Redesigning a minibinder for Na(+)-translocating NADH-quinone reductase subunit F

The target is Na(+)-translocating NADH-quinone reductase subunit F from the Terrabacteria group.

Target sequence: MKELTLVTKLGESHEVIIEKNMTIVKLAKKNKIQWGHACERGICAQCRTKVLEGAEFLNEVTKEEKLRLKKAERQDHYRLGCQIQVQEEGPVRLWHVPY

Starting minibinder: SELRRAHRRFKRALERRLPQNMVNSFDNFYDAVMEEEEEEEEEDVPSPEEYIKMMEEHAEDLIKQAGYDEELERHRRRFMRLLKRRFRRHR

Structure prediction before any mutation:
Amino acid sequence: MKELTLVTKLGESHEVIIEKNMTIVKLAKKNKIQWGHACERGICAQCRTKVLEGAEFLNEVTKEEKLRLKKAERQDHYRLGCQIQVQEEGPVRLWHVPY
Amino acid sequence: SELRRAHRRFKRALERRLPQNMVNSFDNFYDAVMEEEEEEEEEDVPSPEEYIKMMEEHAEDLIKQAGYDEELERHRRRFMRLLKRRFRRHR
């Protein structure tokens, strides 16, 4: 059952099988989906991701995300794809929105 | 102003060597660091030292992606020196 939708920066939608304990960057890579990244440490923010649906099924915002993303960005549901993990099954939609 | 000029020079040097989205990300973080200086939160607020460390790591990652370049490294060093100096005064 696929419950996670990854929307690339070009607007292509991909449904993937949820895998717990895997970051969105790693999950996208495993499924051969283009999701920008470099450091995977929450620094470069090339993996910036907007949560369109299902924030309640994700891990909590990490300290790295609080440091790297402006308060206004966090309030507008931006996170970092290298930090996001799905922790509960449910409908989740994520959109890659790099700077 | 000395810091702002150093930031602009480093940014321009990066633009000549890297895709714009990478430079935009760096510029956005610089803005975030400067905005944090003006606002304070009580819990879970990273220290100025943490912001500076992350900025330094970001700048070093950009140099690595651009490849070694003596001019670019000079701009990075000046920018980081001035940024660190600015935050010492606010402690």

Every structure and every effect on binding described here is computed, not measured.

Q: The first mutant combines F29D, A32V, E57K and Q65A. In the starting binder, Phe29 rests on target Arg68 and Ala32 on target Lys70. Glu57 forms a salt bridge with target Arg41 and touches Ile43, while Gln65 grazes target Ala38. Better, worse or a tie?

A: Worse, by prediction, so the starting design remains the parent, the best so far and the base for the next mutant. No reliable binding arrangement emerges, and the blame cannot be divided among the replacements.

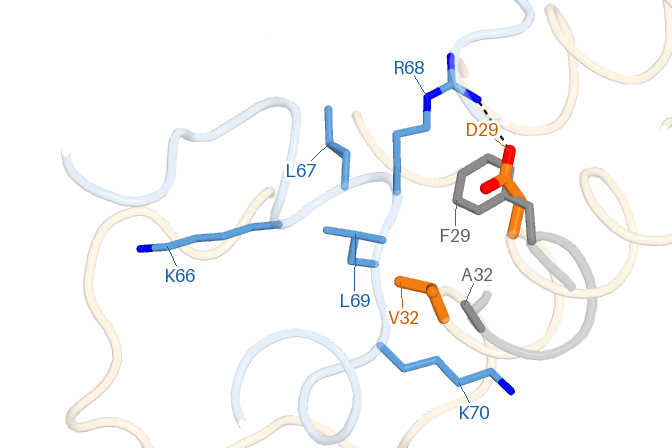
A32V and F29D near target Arg68 and Lys70, with old side chains in gray, new ones in orange and target residues in blue. These views use one predicted model apiece and draw its polar contacts as dashes; the text counts only contacts that most of the models share.

Q: Binder Asn28 hydrogen-bonds to target Arg68 and Tyr99, Phe29 lies against target Arg68, Tyr51 leans on target Leu67, and Gln65 skims target Ala38. Would N28L, F29H, Y51W and Q65N together mature affinity?

A: No, predicted affinity erodes sharply, and the binder's placement becomes uncertain. Leucine cannot make asparagine's side-chain hydrogen bonds, though any of the replacements could contribute.

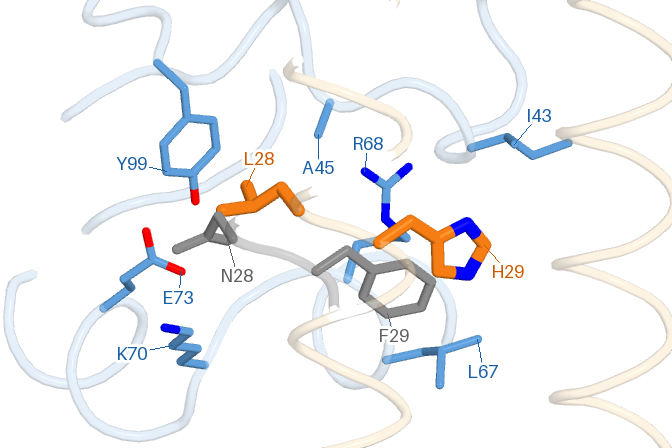
N28L and F29H beside target Arg68, Lys70 and Tyr99.

Q: On the binder's second helix, Asp31 brushes target Lys70 and Ala32 sits against it. What would you anticipate from D31W with A32W?

A: Essentially no change in computed binding, and the parent stays. Trp32 still meets target Lys70, Trp31 finds no lasting partner, and binder Tyr51 leaves target Leu67. There appears to be room for bulk here, but little reward.

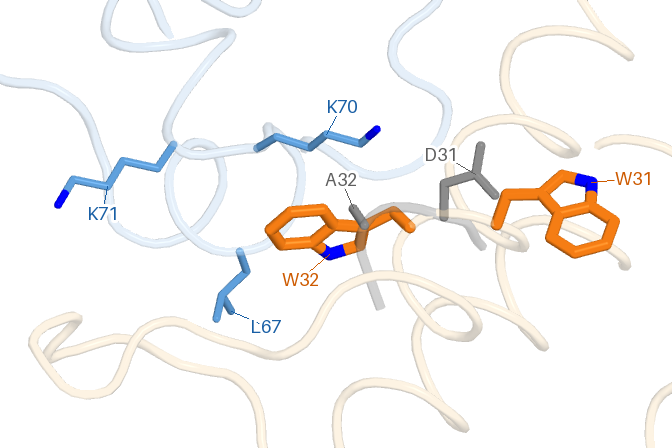
A32W and D31W near target Leu67, Lys70 and Lys71.

Q: F29R alone replaces the binder ring that lies against target Arg68. Does that make a better or a worse binder?

A: A worse one, as modelled, with no dependable pose. A plausible reason is that Arg68 suits an aromatic neighbor better than another positive charge. The earlier mutants lacking Phe29 fit a need for this ring.

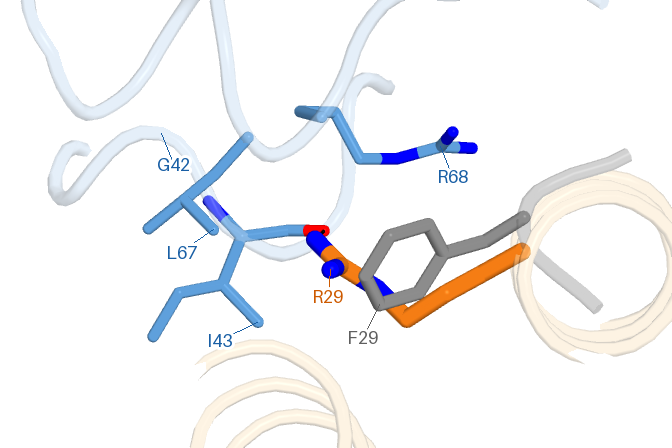
F29R with target Ile43, Leu67 and Arg68.

Q: Binder Asn24 just reaches target Tyr99, while Asn28 rests on that tyrosine and hydrogen-bonds to it and to target Arg68. How would you tag N24V with N28E: better, worse or tie?

A: Worse in the prediction. The complex is too uncertain for its contacts to explain why, and either replacement could be responsible.

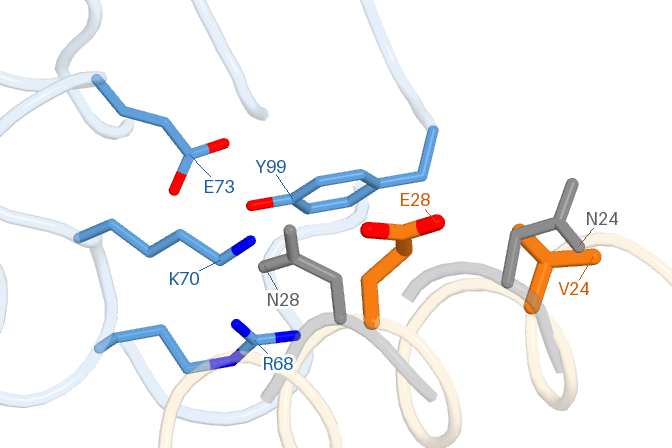
N28E and N24V near target Arg68 and Tyr99.

Q: M22V changes a binder residue at the fringe of target Gln46, and N28D changes the hydrogen-bonding partner of target Arg68 and Tyr99. Is the pair affinity-maturing?

A: No, computed affinity falls, and no trustworthy pose results. Aspartate keeps asparagine's shape but adds charge and loses the hydrogen-bond donor. The neutral amide may matter, although the leucine, glutamate and aspartate mutants all carry other replacements.

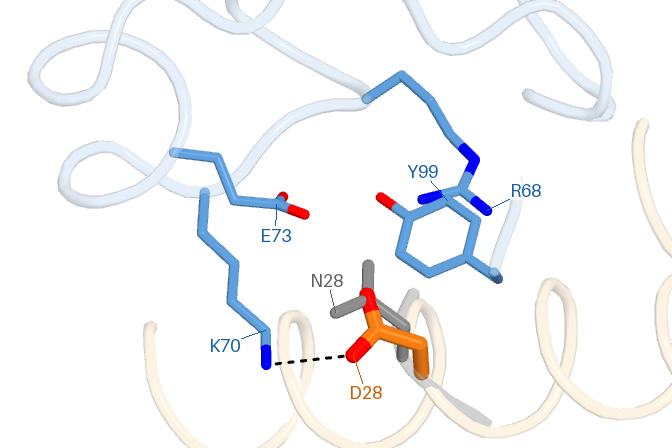
N28D among target Arg68, Lys70, Glu73 and Tyr99.

Q: Glu50, on the binder's third helix, forms a salt bridge with target Lys63. If you tried E50W, what would you expect?

A: A predicted decline, with the docking left unresolved. Tryptophan cannot supply that salt bridge, so the lost charge, the added bulk or both may be the cause.

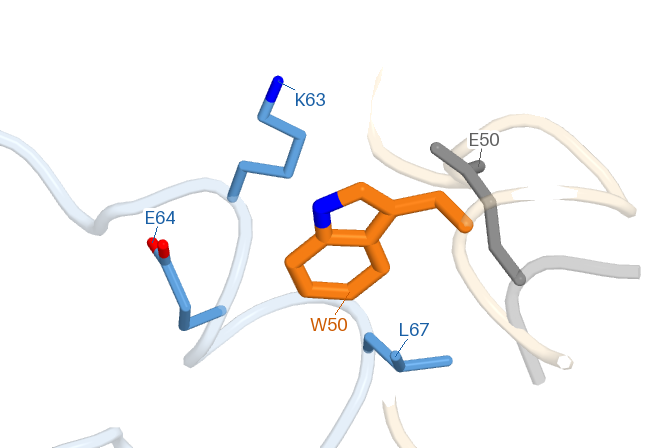
E50W next to target Lys63, Glu64 and Leu67.

Q: On the binder's second helix, Asn21 lightly touches target Tyr99, and Val33 has no consistent contact with the target. Do N21S and V33A make a better or a worse binder?

A: A better one, by prediction, and this mutant becomes the parent. Ser21 still only grazes Tyr99, and Ala33 stays clear of the target. Binder Tyr51 and Glu57 even lose their packing against target Leu67 and Ile43, respectively. The contacts do not explain the gain.

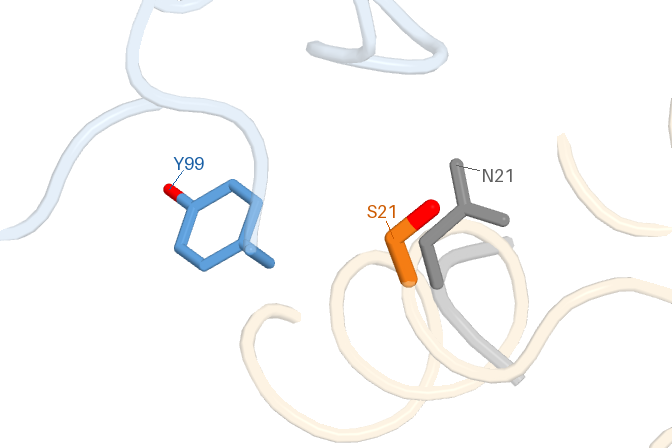
N21S beside target Tyr99.

Q: Binder Ser25 hydrogen-bonds through its side chain to target Arg68 and the backbone of target Cys44. It also has a backbone hydrogen bond with Arg68 and touches target Tyr99. Is S25A better, worse or a tie?

A: Worse, as computed, so serine stays. Ala25 keeps the backbone bond with Arg68 and the Tyr99 contact, but the hydroxyl's bonds vanish. Binder Met22 also leaves target Gln46, and Met54 leaves target Arg68. In this parent, those losses seem to outweigh new contacts from binder Glu39 to target Lys71 and from Tyr51 to target Leu67.

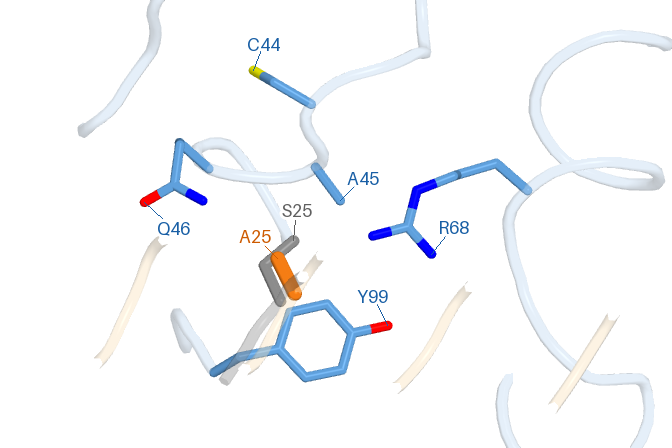
S25A among target Cys44, Arg68 and Tyr99.

Q: Binder Ser21 skims target Tyr99, and Ser25 bonds to target Cys44 and Arg68. Would S21P with S25D mature affinity?

A: No, modelled affinity drops steeply. Asp25 gains a salt bridge with target Arg68 and hydrogen bonds to the backbone of target Ala45 and Gln46. However, Pro21 has no stable contact, and binder Met22, Asn24 and Met54 lose packing against target Gln46, Tyr99 and Arg68, respectively. Burying a charge may cost more than the new bonds repay, or proline may disturb the helix.

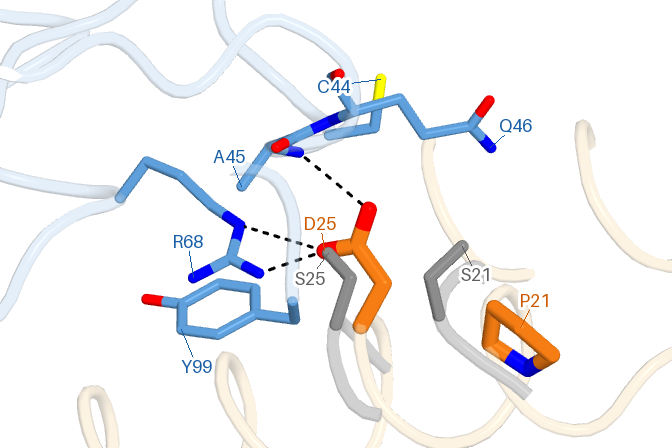
S25D and S21P near target Ala45, Gln46, Arg68 and Tyr99.

Q: Asp61, on the binder's third helix, forms a salt bridge with target Arg41. What do you anticipate from D61I?

A: A predicted improvement, carried into the new parent. Ile61 gives up the salt bridge and nestles against target Cys39, Ile43 and Cys44. Covering this nonpolar patch with a branched hydrocarbon is probably worth more than a charge pair that competes with water.

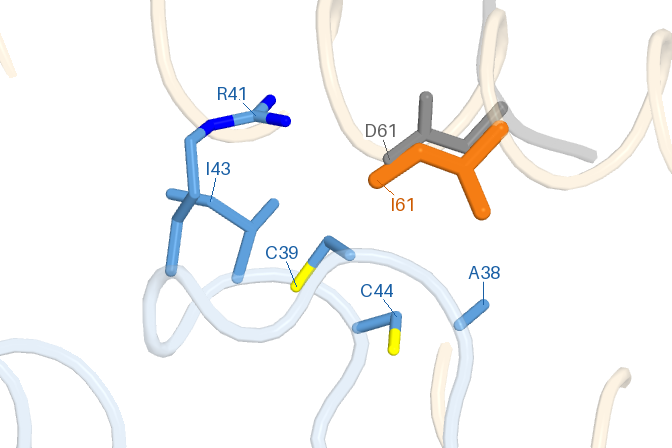
D61I with target Cys39, Arg41, Ile43 and Cys44.

Q: With Ile61 in place, binder Ser25 still bonds to target Cys44 and Arg68 and touches Tyr99. Does S25A make this parent a better or a worse binder?

A: Neither; predicted binding stays comparable, and the parent is kept. Ala25 again retains the backbone bond with Arg68 and the Tyr99 contact, while binder Asn28 loses its hydrogen bond to Tyr99. The hydroxyl seems to matter less now, perhaps because Ile61 also holds the target near Cys44.

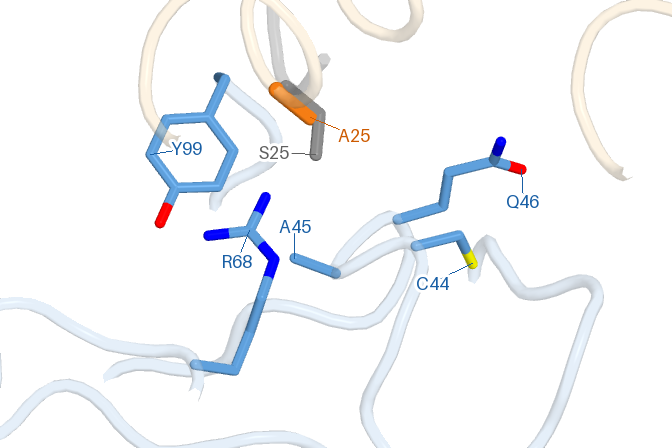
S25A beside target Cys44, Gln46, Arg68 and Tyr99.

Q: Binder Ser21 brushes target Pro98 and Tyr99, Ala32 meets target Lys70, loop residue Glu40 has no regular partner, and His58 lies on target Ile43 and Cys44. Which tag fits S21N, A32I, E40D and H58Y together: better, worse or tie?

A: Far worse, by prediction. Asn21 hydrogen-bonds to target Gln46, Ile32 touches target Leu69 and Lys70, Asp40 stays free, and Tyr58 keeps histidine's neighbors. Yet binder Ile61 loses target Cys44, and Gln65 loses its hydrogen bond to target Gln46. The larger tyrosine may crowd this patch, but its effect is not isolated.

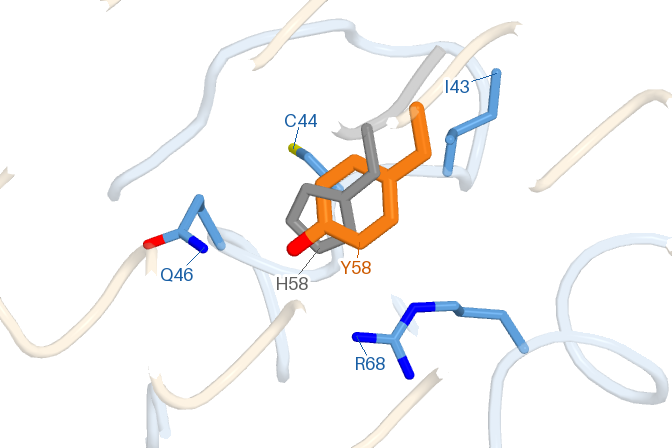
H58Y near target Ile43, Cys44 and Gln46.

Q: Binder Ser25 bonds to target Cys44 and Arg68, Glu41 forms a salt bridge with target Lys71, and neither Tyr51 nor Lys84 consistently touches the target in this parent. Would S25A, E41I, Y51F and K84R count as affinity-maturing?

A: Yes, computed affinity rises, and the whole set passes into the parent. Ala25 keeps its backbone bond with target Arg68 and its contact with Tyr99, while binder Asn28 loses its hydrogen bond to Arg68. Ile41, Phe51 and Arg84 make no sustained target contact. The interface offers no clear explanation, and no single replacement earns the credit.

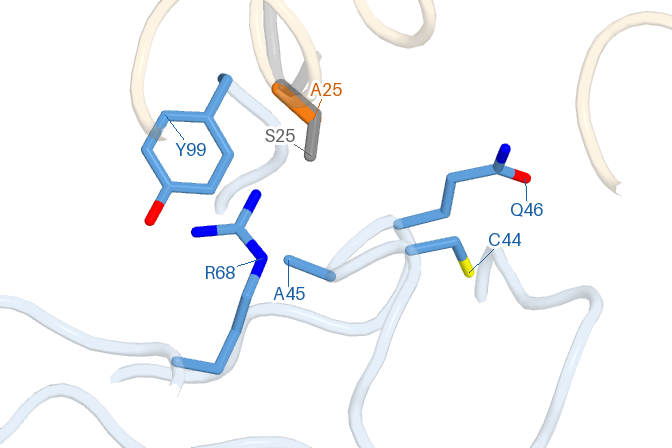
S25A with target Cys44, Ala45, Arg68 and Tyr99.

Q: Binder Ala25 sits by target Arg68 and Tyr99, and Ala32 by target Lys70. In the binder's loop, Glu43 has no fixed partner and Asp44 pairs with target Arg74. What would you expect from A25K, A32K, E43L and D44T?

A: A large predicted decline, with no convincing pose. Adding lysines and removing acids opposite a positively charged stretch of target plausibly causes repulsion, and lysine may also be too long for position 25.

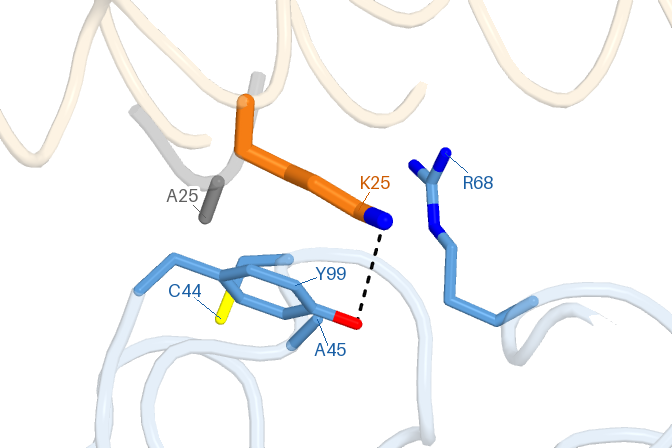
A25K among target Cys44, Arg68 and Tyr99.

Q: Binder Met22 rests against target Gln46, and Ala32 against target Lys70. Do M22Q and A32S give a better or a worse binder?

A: Neither; modelled binding is comparable, so the parent stands. Gln22 and Ser32 keep the same partners, which suggests that these spots beside polar target residues tolerate neutral polar side chains.

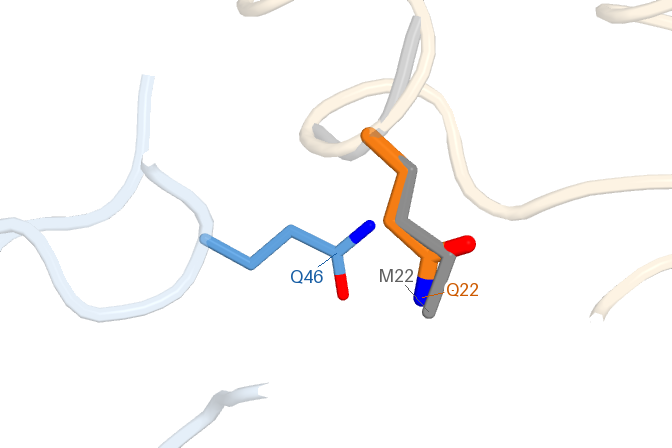
M22Q beside target Gln46.

The best design overall carries N21S, S25A, V33A, E41I, Y51F, D61I and K84R. It is predicted to bind far better than the start, with a confidently modelled interface.

Final sequence: SELRRAHRRFKRALERRLPQSMVNAFDNFYDAAMEEEEEEIEEDVPSPEEFIKMMEEHAEILIKQAGYDEELERHRRRFMRLLRRRFRRHR

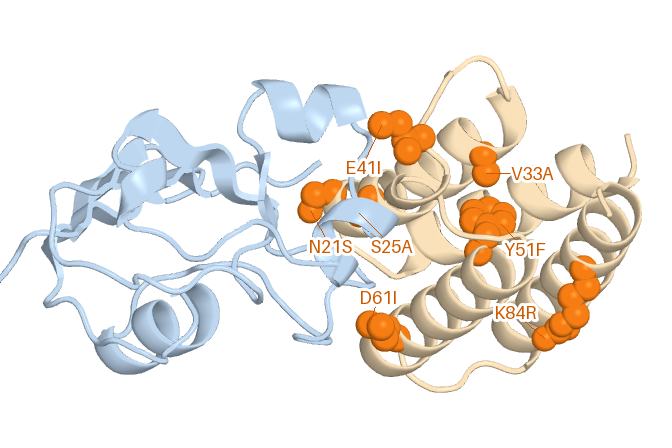
The whole final complex, with the target in pale blue, the binder in pale orange and side chains that differ from the start as orange spheres.

The predictions favor a binder whose third helix covers the target's nonpolar patch. Binder Ile61 lies on target Cys39, Ile43 and Cys44, His58 on target Ile43 and Cys44, and Met54 on target Ile43, Leu67 and Arg68. A hydrophobic side chain at position 61 is the only gain traced to a single replacement. Around that patch, binder Glu57 and Asp44 pair with target Arg41 and Arg74, and Gln65 hydrogen-bonds to target Gln46.

On the binder's second helix, the predictions favor Phe29 against target Arg68, asparagines at 24 and 28 beside target Tyr99, and a small neutral residue at 25: serine, or alanine once Ile61 is present. Positions 22 and 32 look more forgiving. The clearest things to avoid are arginine at 29 and tryptophan in place of Glu50. On the weaker evidence of combined replacements, the predictions also discourage changing Asn28, putting a charge at 25 or tyrosine at 58, and adding positive charge opposite the target's lysines and arginines.